# Editing a nanobody against a Liquorilactobacillus DUF1737 protein

Our target is a DUF1737 domain-containing protein from Liquorilactobacillus.

Target sequence: MENIIFTLEFDSDQSNETTNEYLAKGWQLLHVGQKSYIDSSGNLLCNTSYVIGATQQVYDAWKKEQLQLRQTALRVKDFVISNDNGNF

Starting nanobody: QVQLQESGGGLVQAGGSLRLSCTTSGFTSNIILYSWFRQAPGEEREFVGAILKSNDRTDYADSVKGRFTISRDNAKNTFYLQMNSLKTEDTAVYYCAAIAALGPRLSFPDLILYWGQGTQVTVSS

This is the structural model for those sequences.
Amino acid sequence: MENIIFTLEFDSDQSNETTNEYLAKGWQLLHVGQKSYIDSSGNLLCNTSYVIGATQQVYDAWKKEQLQLRQTALRVKDFVISNDNGNF
Amino acid sequence: QVQLQESGGGLVQAGGSLRLSCTTSGFTSNIILYSWFRQAPGEEREFVGAILKSNDRTDYADSVKGRFTISRDNAKNTFYLQMNSLKTEDTAVYYCAAIAALGPRLSFPDLILYWGQGTQVTVSS
């Protein structure tokens, strides 16, 4: 494990799938844990928590890709919002 | 998890037309849009256009608007780039892409990008 400079944590029901997608892009698995809470009925519910990390090189590539993704998605989303005024 | 494969590239004369196909496979339920990008030698990969999965609305880069059209055929798990009035500056490797959202937001860190392998389009004068 080299110099990790950035981390993400996933703790939802789809966290394993999300973690695998990031590992395939060069992120490193740093920690797997458990987060717990008690619902309104008193039941103990648990989710798996994954922490992944990126070196500077992996992080830089990911930031560039995320910018392209945001601009692409925002162009289409802005068009829909502008023409439909949020009525979905 | 999602695999993309382009086809339909080749050599075409300026003013001509070409249609690219991108076949998708794997788990596509989280995909929110499909897109085309292109990369000319020595340049960065640039956005060409996109089609929104939910309602088939499209958006295009200014350089191709009016000449290129994106469409989908859900029955074949395929989307297309129809390229008309081709110019020599359209010469590039064309990549299809899919963008998945792993949550309700169209923002970091909820977006995942999948790429195809690329197909060469060469427009001769």

Every structure and binding change here is computed by a model that judges predicted interfaces; none is measured.

## 1. D59E and L102Q

We begin with D59E in CDR2 and L102Q in CDR3, numbering sequentially along each chain. The design is predicted to bind worse than the parent, our best sequence so far. The parent's D59 forms a salt bridge with target R75, and its L102 rests against target T18. A longer acid or a more polar contact may fit poorly, but the model cannot place this variant reliably.

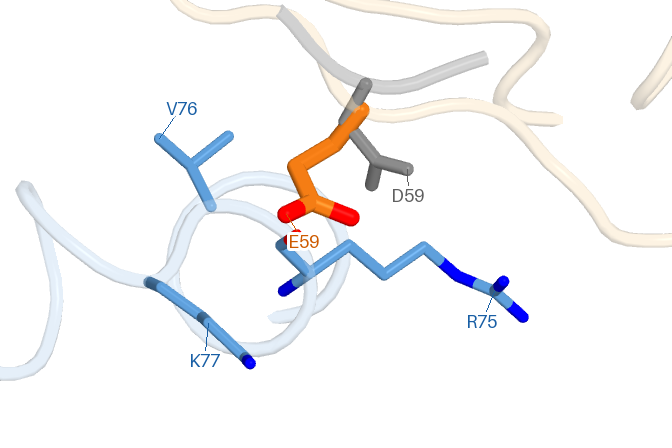
D59E near target R75, V76 and K77, with the old side chain gray, the new one orange and the target blue. The close-ups each come from a single predicted structure, whose polar contacts are dashed; the text counts only contacts that most of the models share.

## 2. L111D and L113D

Two CDR3 edits, L111D and L113D, give worse predicted binding. Both leucines touch target L69, and L113 also meets target E65. No trustworthy pose emerges, but we can suspect that negative charges are unwelcome beside a leucine and a glutamate.

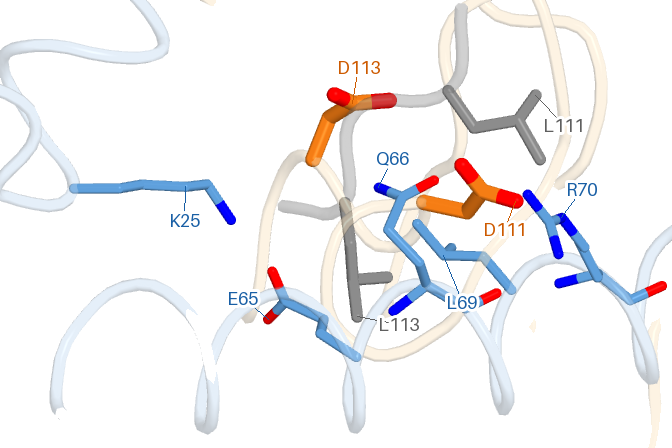
L111D and L113D overlaid on the parent's pose, near target K25, E65 and L69.

## 3. R57Y

With R57Y alone in CDR2, the nanobody is predicted to bind worse. The arginine lies against target F79, which tyrosine could in principle do too. The variant's placement is uncertain, and the contacts don't explain the loss.

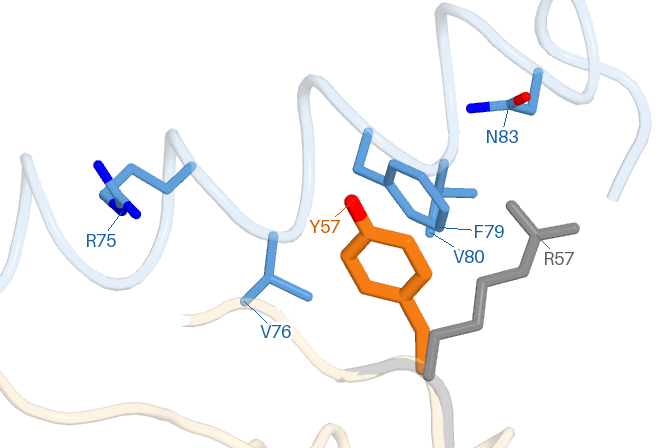
R57Y overlaid on the parent's pose, near target V76, F79 and V80.

## 4. P109G and I112A

Next we shrink two CDR3 residues with P109G and I112A, and predicted binding worsens. Binder P109 touches target L8, while binder I112 sits against target E21 and Y22. With no dependable new pose, we can only infer a floppier loop or lost packing.

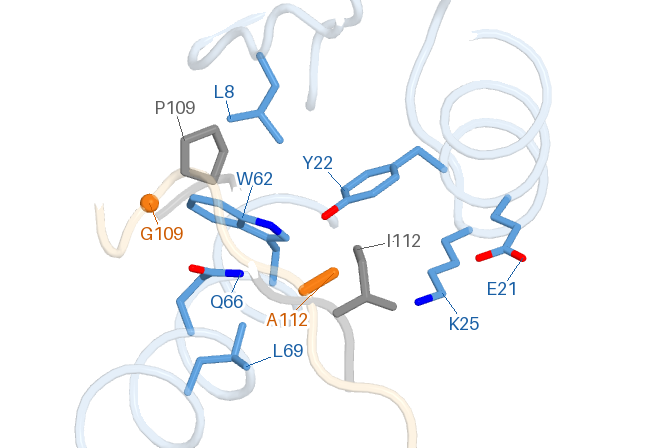
P109G and I112A near target L8, E21 and Y22.

## 5. I99R and F108W

Pairing I99R with F108W in CDR3 gives a design predicted to bind worse. The parent's I99 contacts target L69 and T72, and its F108 nestles among target L8, W62, Q66 and R70. Either larger side chain might crowd the target's helix, though the new arrangement is unresolved.

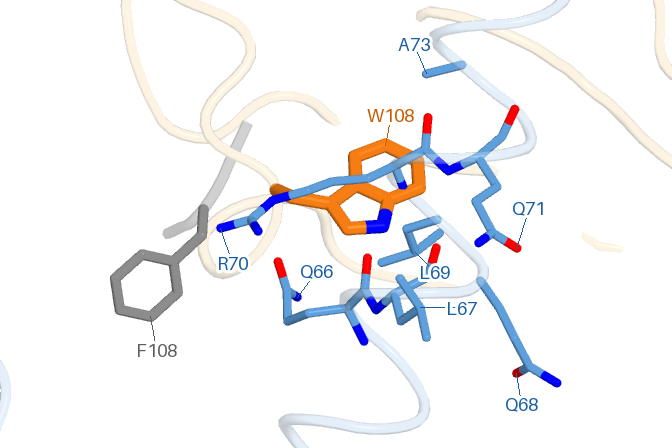
F108W overlaid on the parent's pose, near target Q66, L69 and R70.

## 6. I99T and F108E

At the same positions, I99T with F108E is also predicted to bind worse. Again the model settles on no pose. Crowding is a poor explanation for these smaller residues; what fits both designs is that each swaps a hydrophobic contact for a charge.

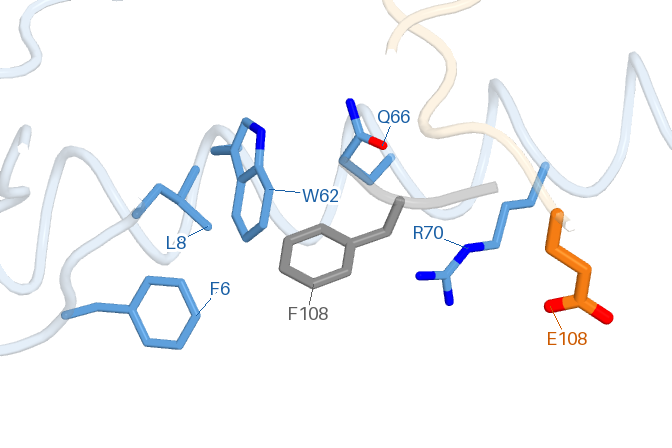
F108E overlaid on the parent's pose, near target L8, W62 and R70.

## 7. S35L and I112T

Now take S35L in CDR1 with I112T in CDR3: the prediction is worse binding. Binder S35 only grazes target T72, so leucine may lack room, while threonine offers target Y22 less nonpolar surface than isoleucine. Lacking a reliable structure, we cannot choose between these explanations.

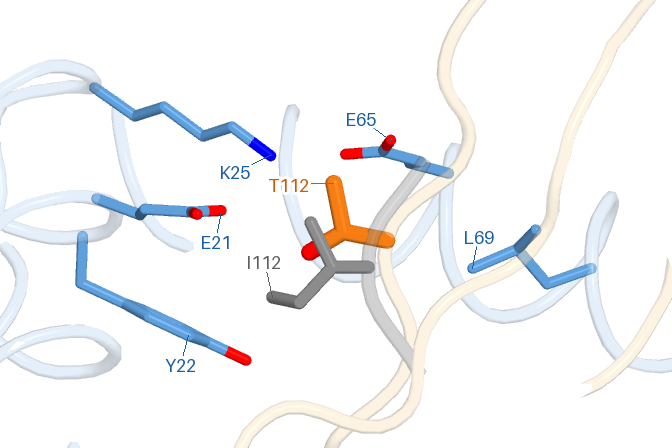
I112T near target E21, Y22 and K25.

## 8. D59Y

On its own, D59Y in CDR2 is predicted to bind worse. Its pose is unclear, but tyrosine cannot keep the salt bridge to target R75. Since the glutamate design also lost ground, length may matter alongside charge, although that design carried a second edit.

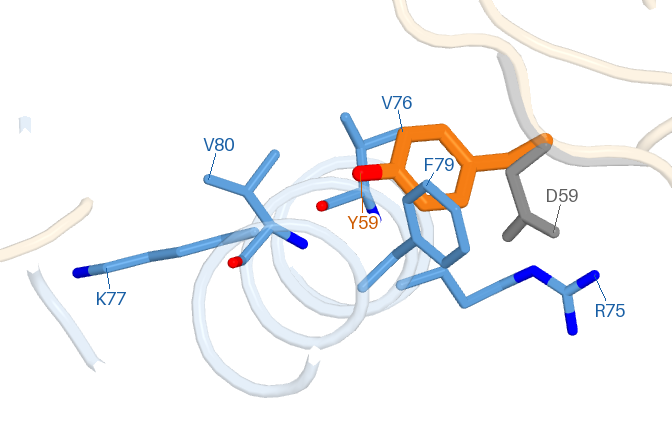
D59Y overlaid on the parent's pose, near target R75, V76 and F79.

## 9. F108K and P109M

The neighboring CDR3 edits F108K and P109M worsen predicted binding. They remove an aromatic ring and a rigid proline, both touching target L8. The variant has no convincing placement, so lost packing and a looser backbone remain guesses.

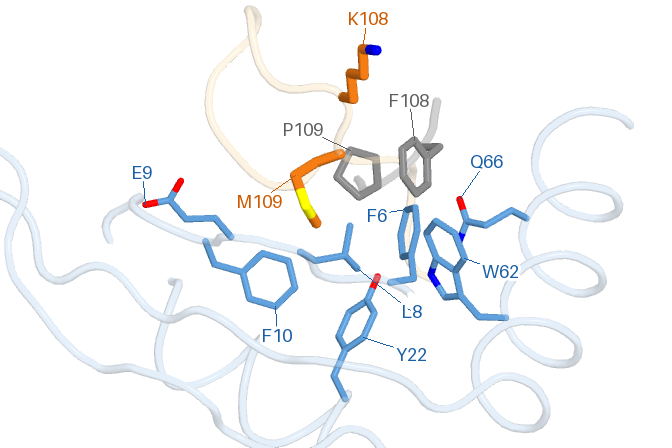
F108K and P109M near target L8, F10, Y22 and W62.

## 10. N55G and I112K

Combine N55G in CDR2 with I112K in CDR3, and the design is predicted to bind worse. Binder N55 has no lasting contact, so suspicion falls on losing the isoleucine against target E21 and Y22. Lysine might pair with that glutamate, but no credible pose supports this. Our parent is still the starting sequence.

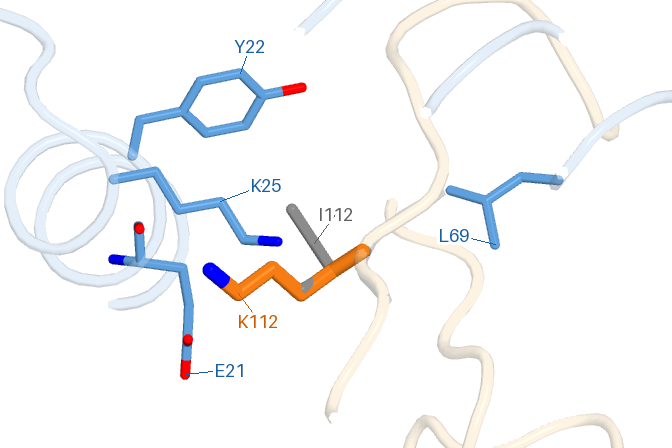
I112K overlaid on the parent's pose, near target E21, Y22 and K25.

## 11. L33I and D110N

With L33I in CDR1 and D110N in CDR3, the nanobody is predicted to bind better, and it becomes the parent. The pose shifts: where L33 touched target T72, I33 meets target A73 and V76. Binder L52 gains target K77, and binder R57 gains target V76.

Isoleucine branches closer to the backbone, which may suit this helix face. Binder residue 110 makes no steady contact before or after, yet removing its charge could influence the loop, so neither edit gets sole credit.

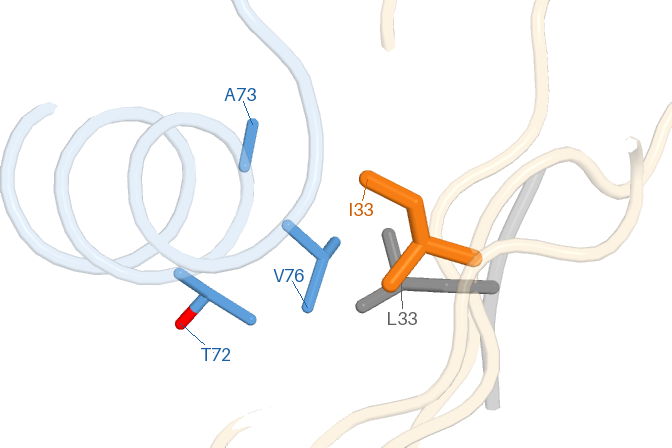
L33I near target T72, A73 and V76.

## 12. P109K

The single CDR3 edit P109K improves predicted binding, and we carry it forward. Lysine keeps the proline's contact with target F10 and its backbone hydrogen bond to target Y22, while adding a hydrogen bond to the backbone of target E9. Its long carbon stem plausibly preserves packing while its amine reaches a new partner. Elsewhere, binder I99, P104 and L106 pick up target A73, D13 and F88, respectively.

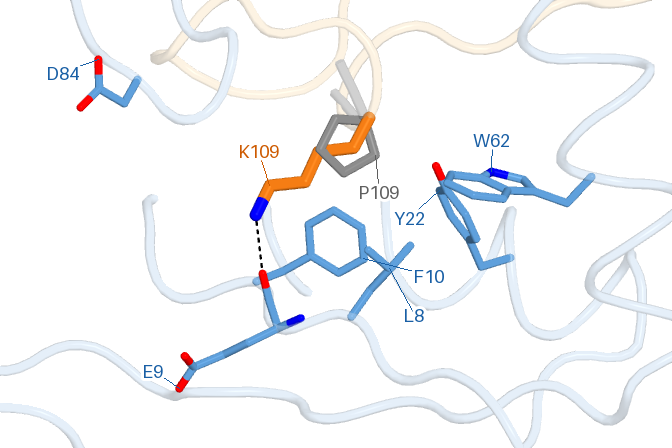
P109K near target E9, F10, Y22 and D84.

## 13. G103F and L106A

For G103F with L106A, both in CDR3, the model predicts worse binding. The glycine's backbone hydrogen bond to target Q14 gives way to phenylalanine packing. At binder position 106 the trade is reversed: packing against target F88 becomes a hydrogen bond between backbones. The loop may miss glycine's flexibility or leucine's bulk.

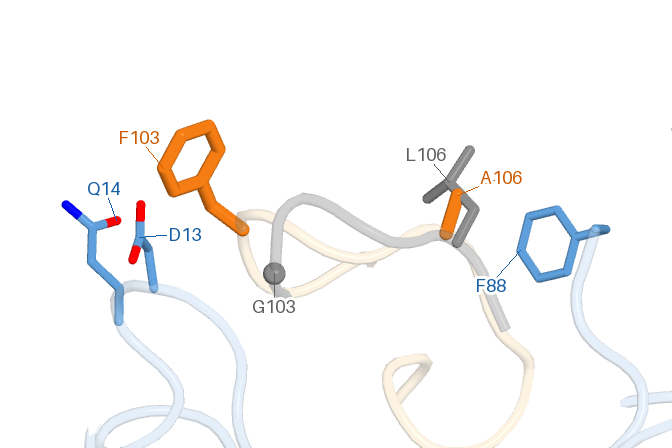
G103F and L106A near target D13, Q14 and F88.

## 14. K109A and I112L

This design carries K109A and I112L in CDR3 and is predicted to bind worse. Alanine touches target L8 but gives up target E9 and F10, whereas leucine retains target E21 and Y22. Binder L106 also loses target F88, and gains such as a salt bridge from binder R105 to target D84 apparently don't compensate. Given design 12, the missing lysine is the likelier cause.

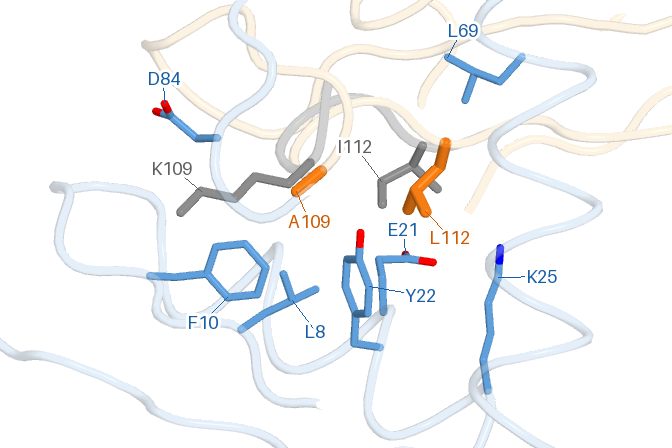
K109A and I112L near target L8, F10, E21 and Y22.

## 15. P104S and L111M

Together, P104S and L111M in CDR3 yield a design predicted to bind better, and both join the parent. Where proline only rested against target D13, serine hydrogen-bonds to it through side chain and backbone. The flexible methionine keeps target L69 and also reaches target F79.

Nearby, binder L106 and S107 gain hydrogen bonds to target S82 and D84, respectively. Some contacts go, including binder R57's salt bridge with target D78. Either edit, or both, could drive the net gain.

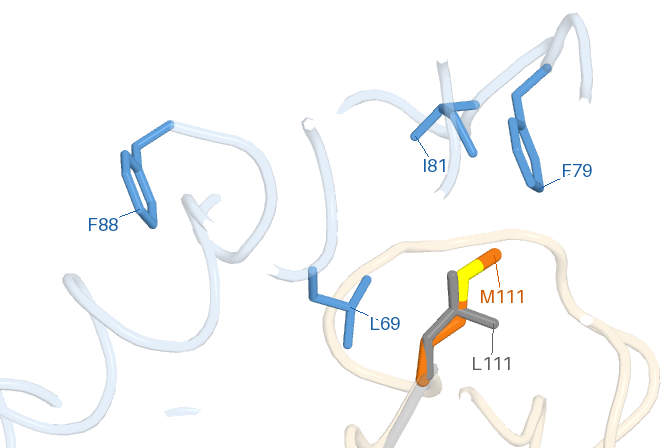
L111M near target L69, F79 and I81.

## 16. F108L

F108L, alone in CDR3, is predicted to bind worse, so the parent stands. Leucine still touches target R70 and I81 but loses target L74 and the backbone hydrogen bond to target N87. Binder R105's salt bridge with target D11 disappears as well. Hydrophobicity alone seems insufficient here; the ring's size and shape probably matter.

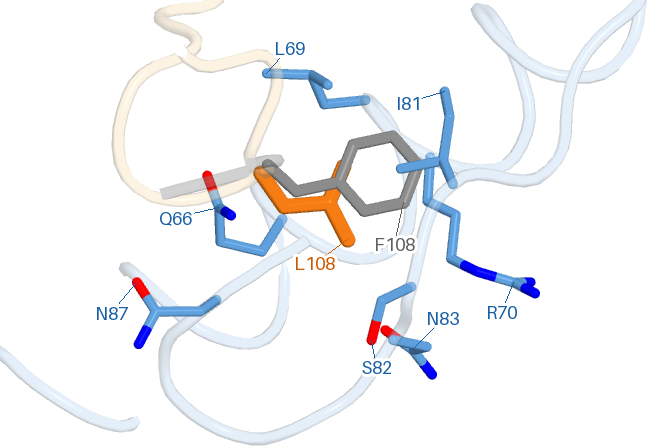
F108L near target Q66, R70, I81 and N87.

## What this target wants

Our best is design 15, carrying L33I, P104S, P109K, D110N and L111M. It is predicted to bind far better than the start, with a confidently modelled interface.

Final sequence: QVQLQESGGGLVQAGGSLRLSCTTSGFTSNIIIYSWFRQAPGEEREFVGAILKSNDRTDYADSVKGRFTISRDNAKNTFYLQMNSLKTEDTAVYYCAAIAALGSRLSFKNMILYWGQGTQVTVSS

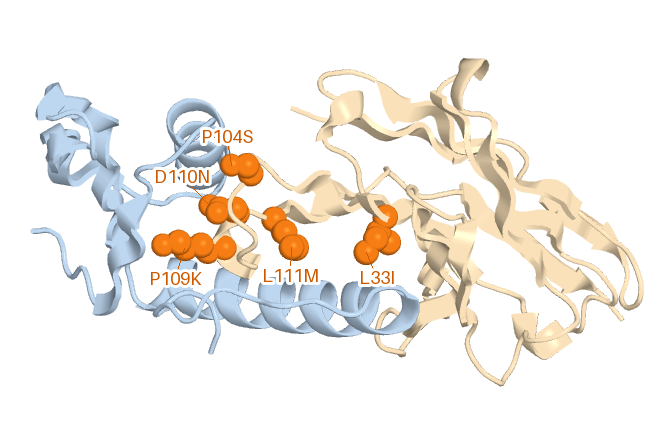
The final complex, with the target pale blue, the binder pale orange and the changed side chains as orange spheres.

The predictions favor hydrophobic side chains along the target's L69 to V76 helix face, supplied by binder I33, I99, M111 and L113. They also favor phenylalanine at binder 108, against target R70, L74 and I81, and keeping isoleucine at 112, beside target E21 and Y22.

Around that packing, they favor well-placed polar groups: binder D59 for target R75, binder S104 for target D13, and binder K109, which in the final model reaches both the target's E9 backbone and its D84 side chain.

They argue against tyrosine at binder 57 or 59 and leucine at 108. Putting charges in place of binder I99, F108 or the hydrophobic run from 111 to 113 also looks unfavorable, though that lesson rests on paired edits with uncertain poses.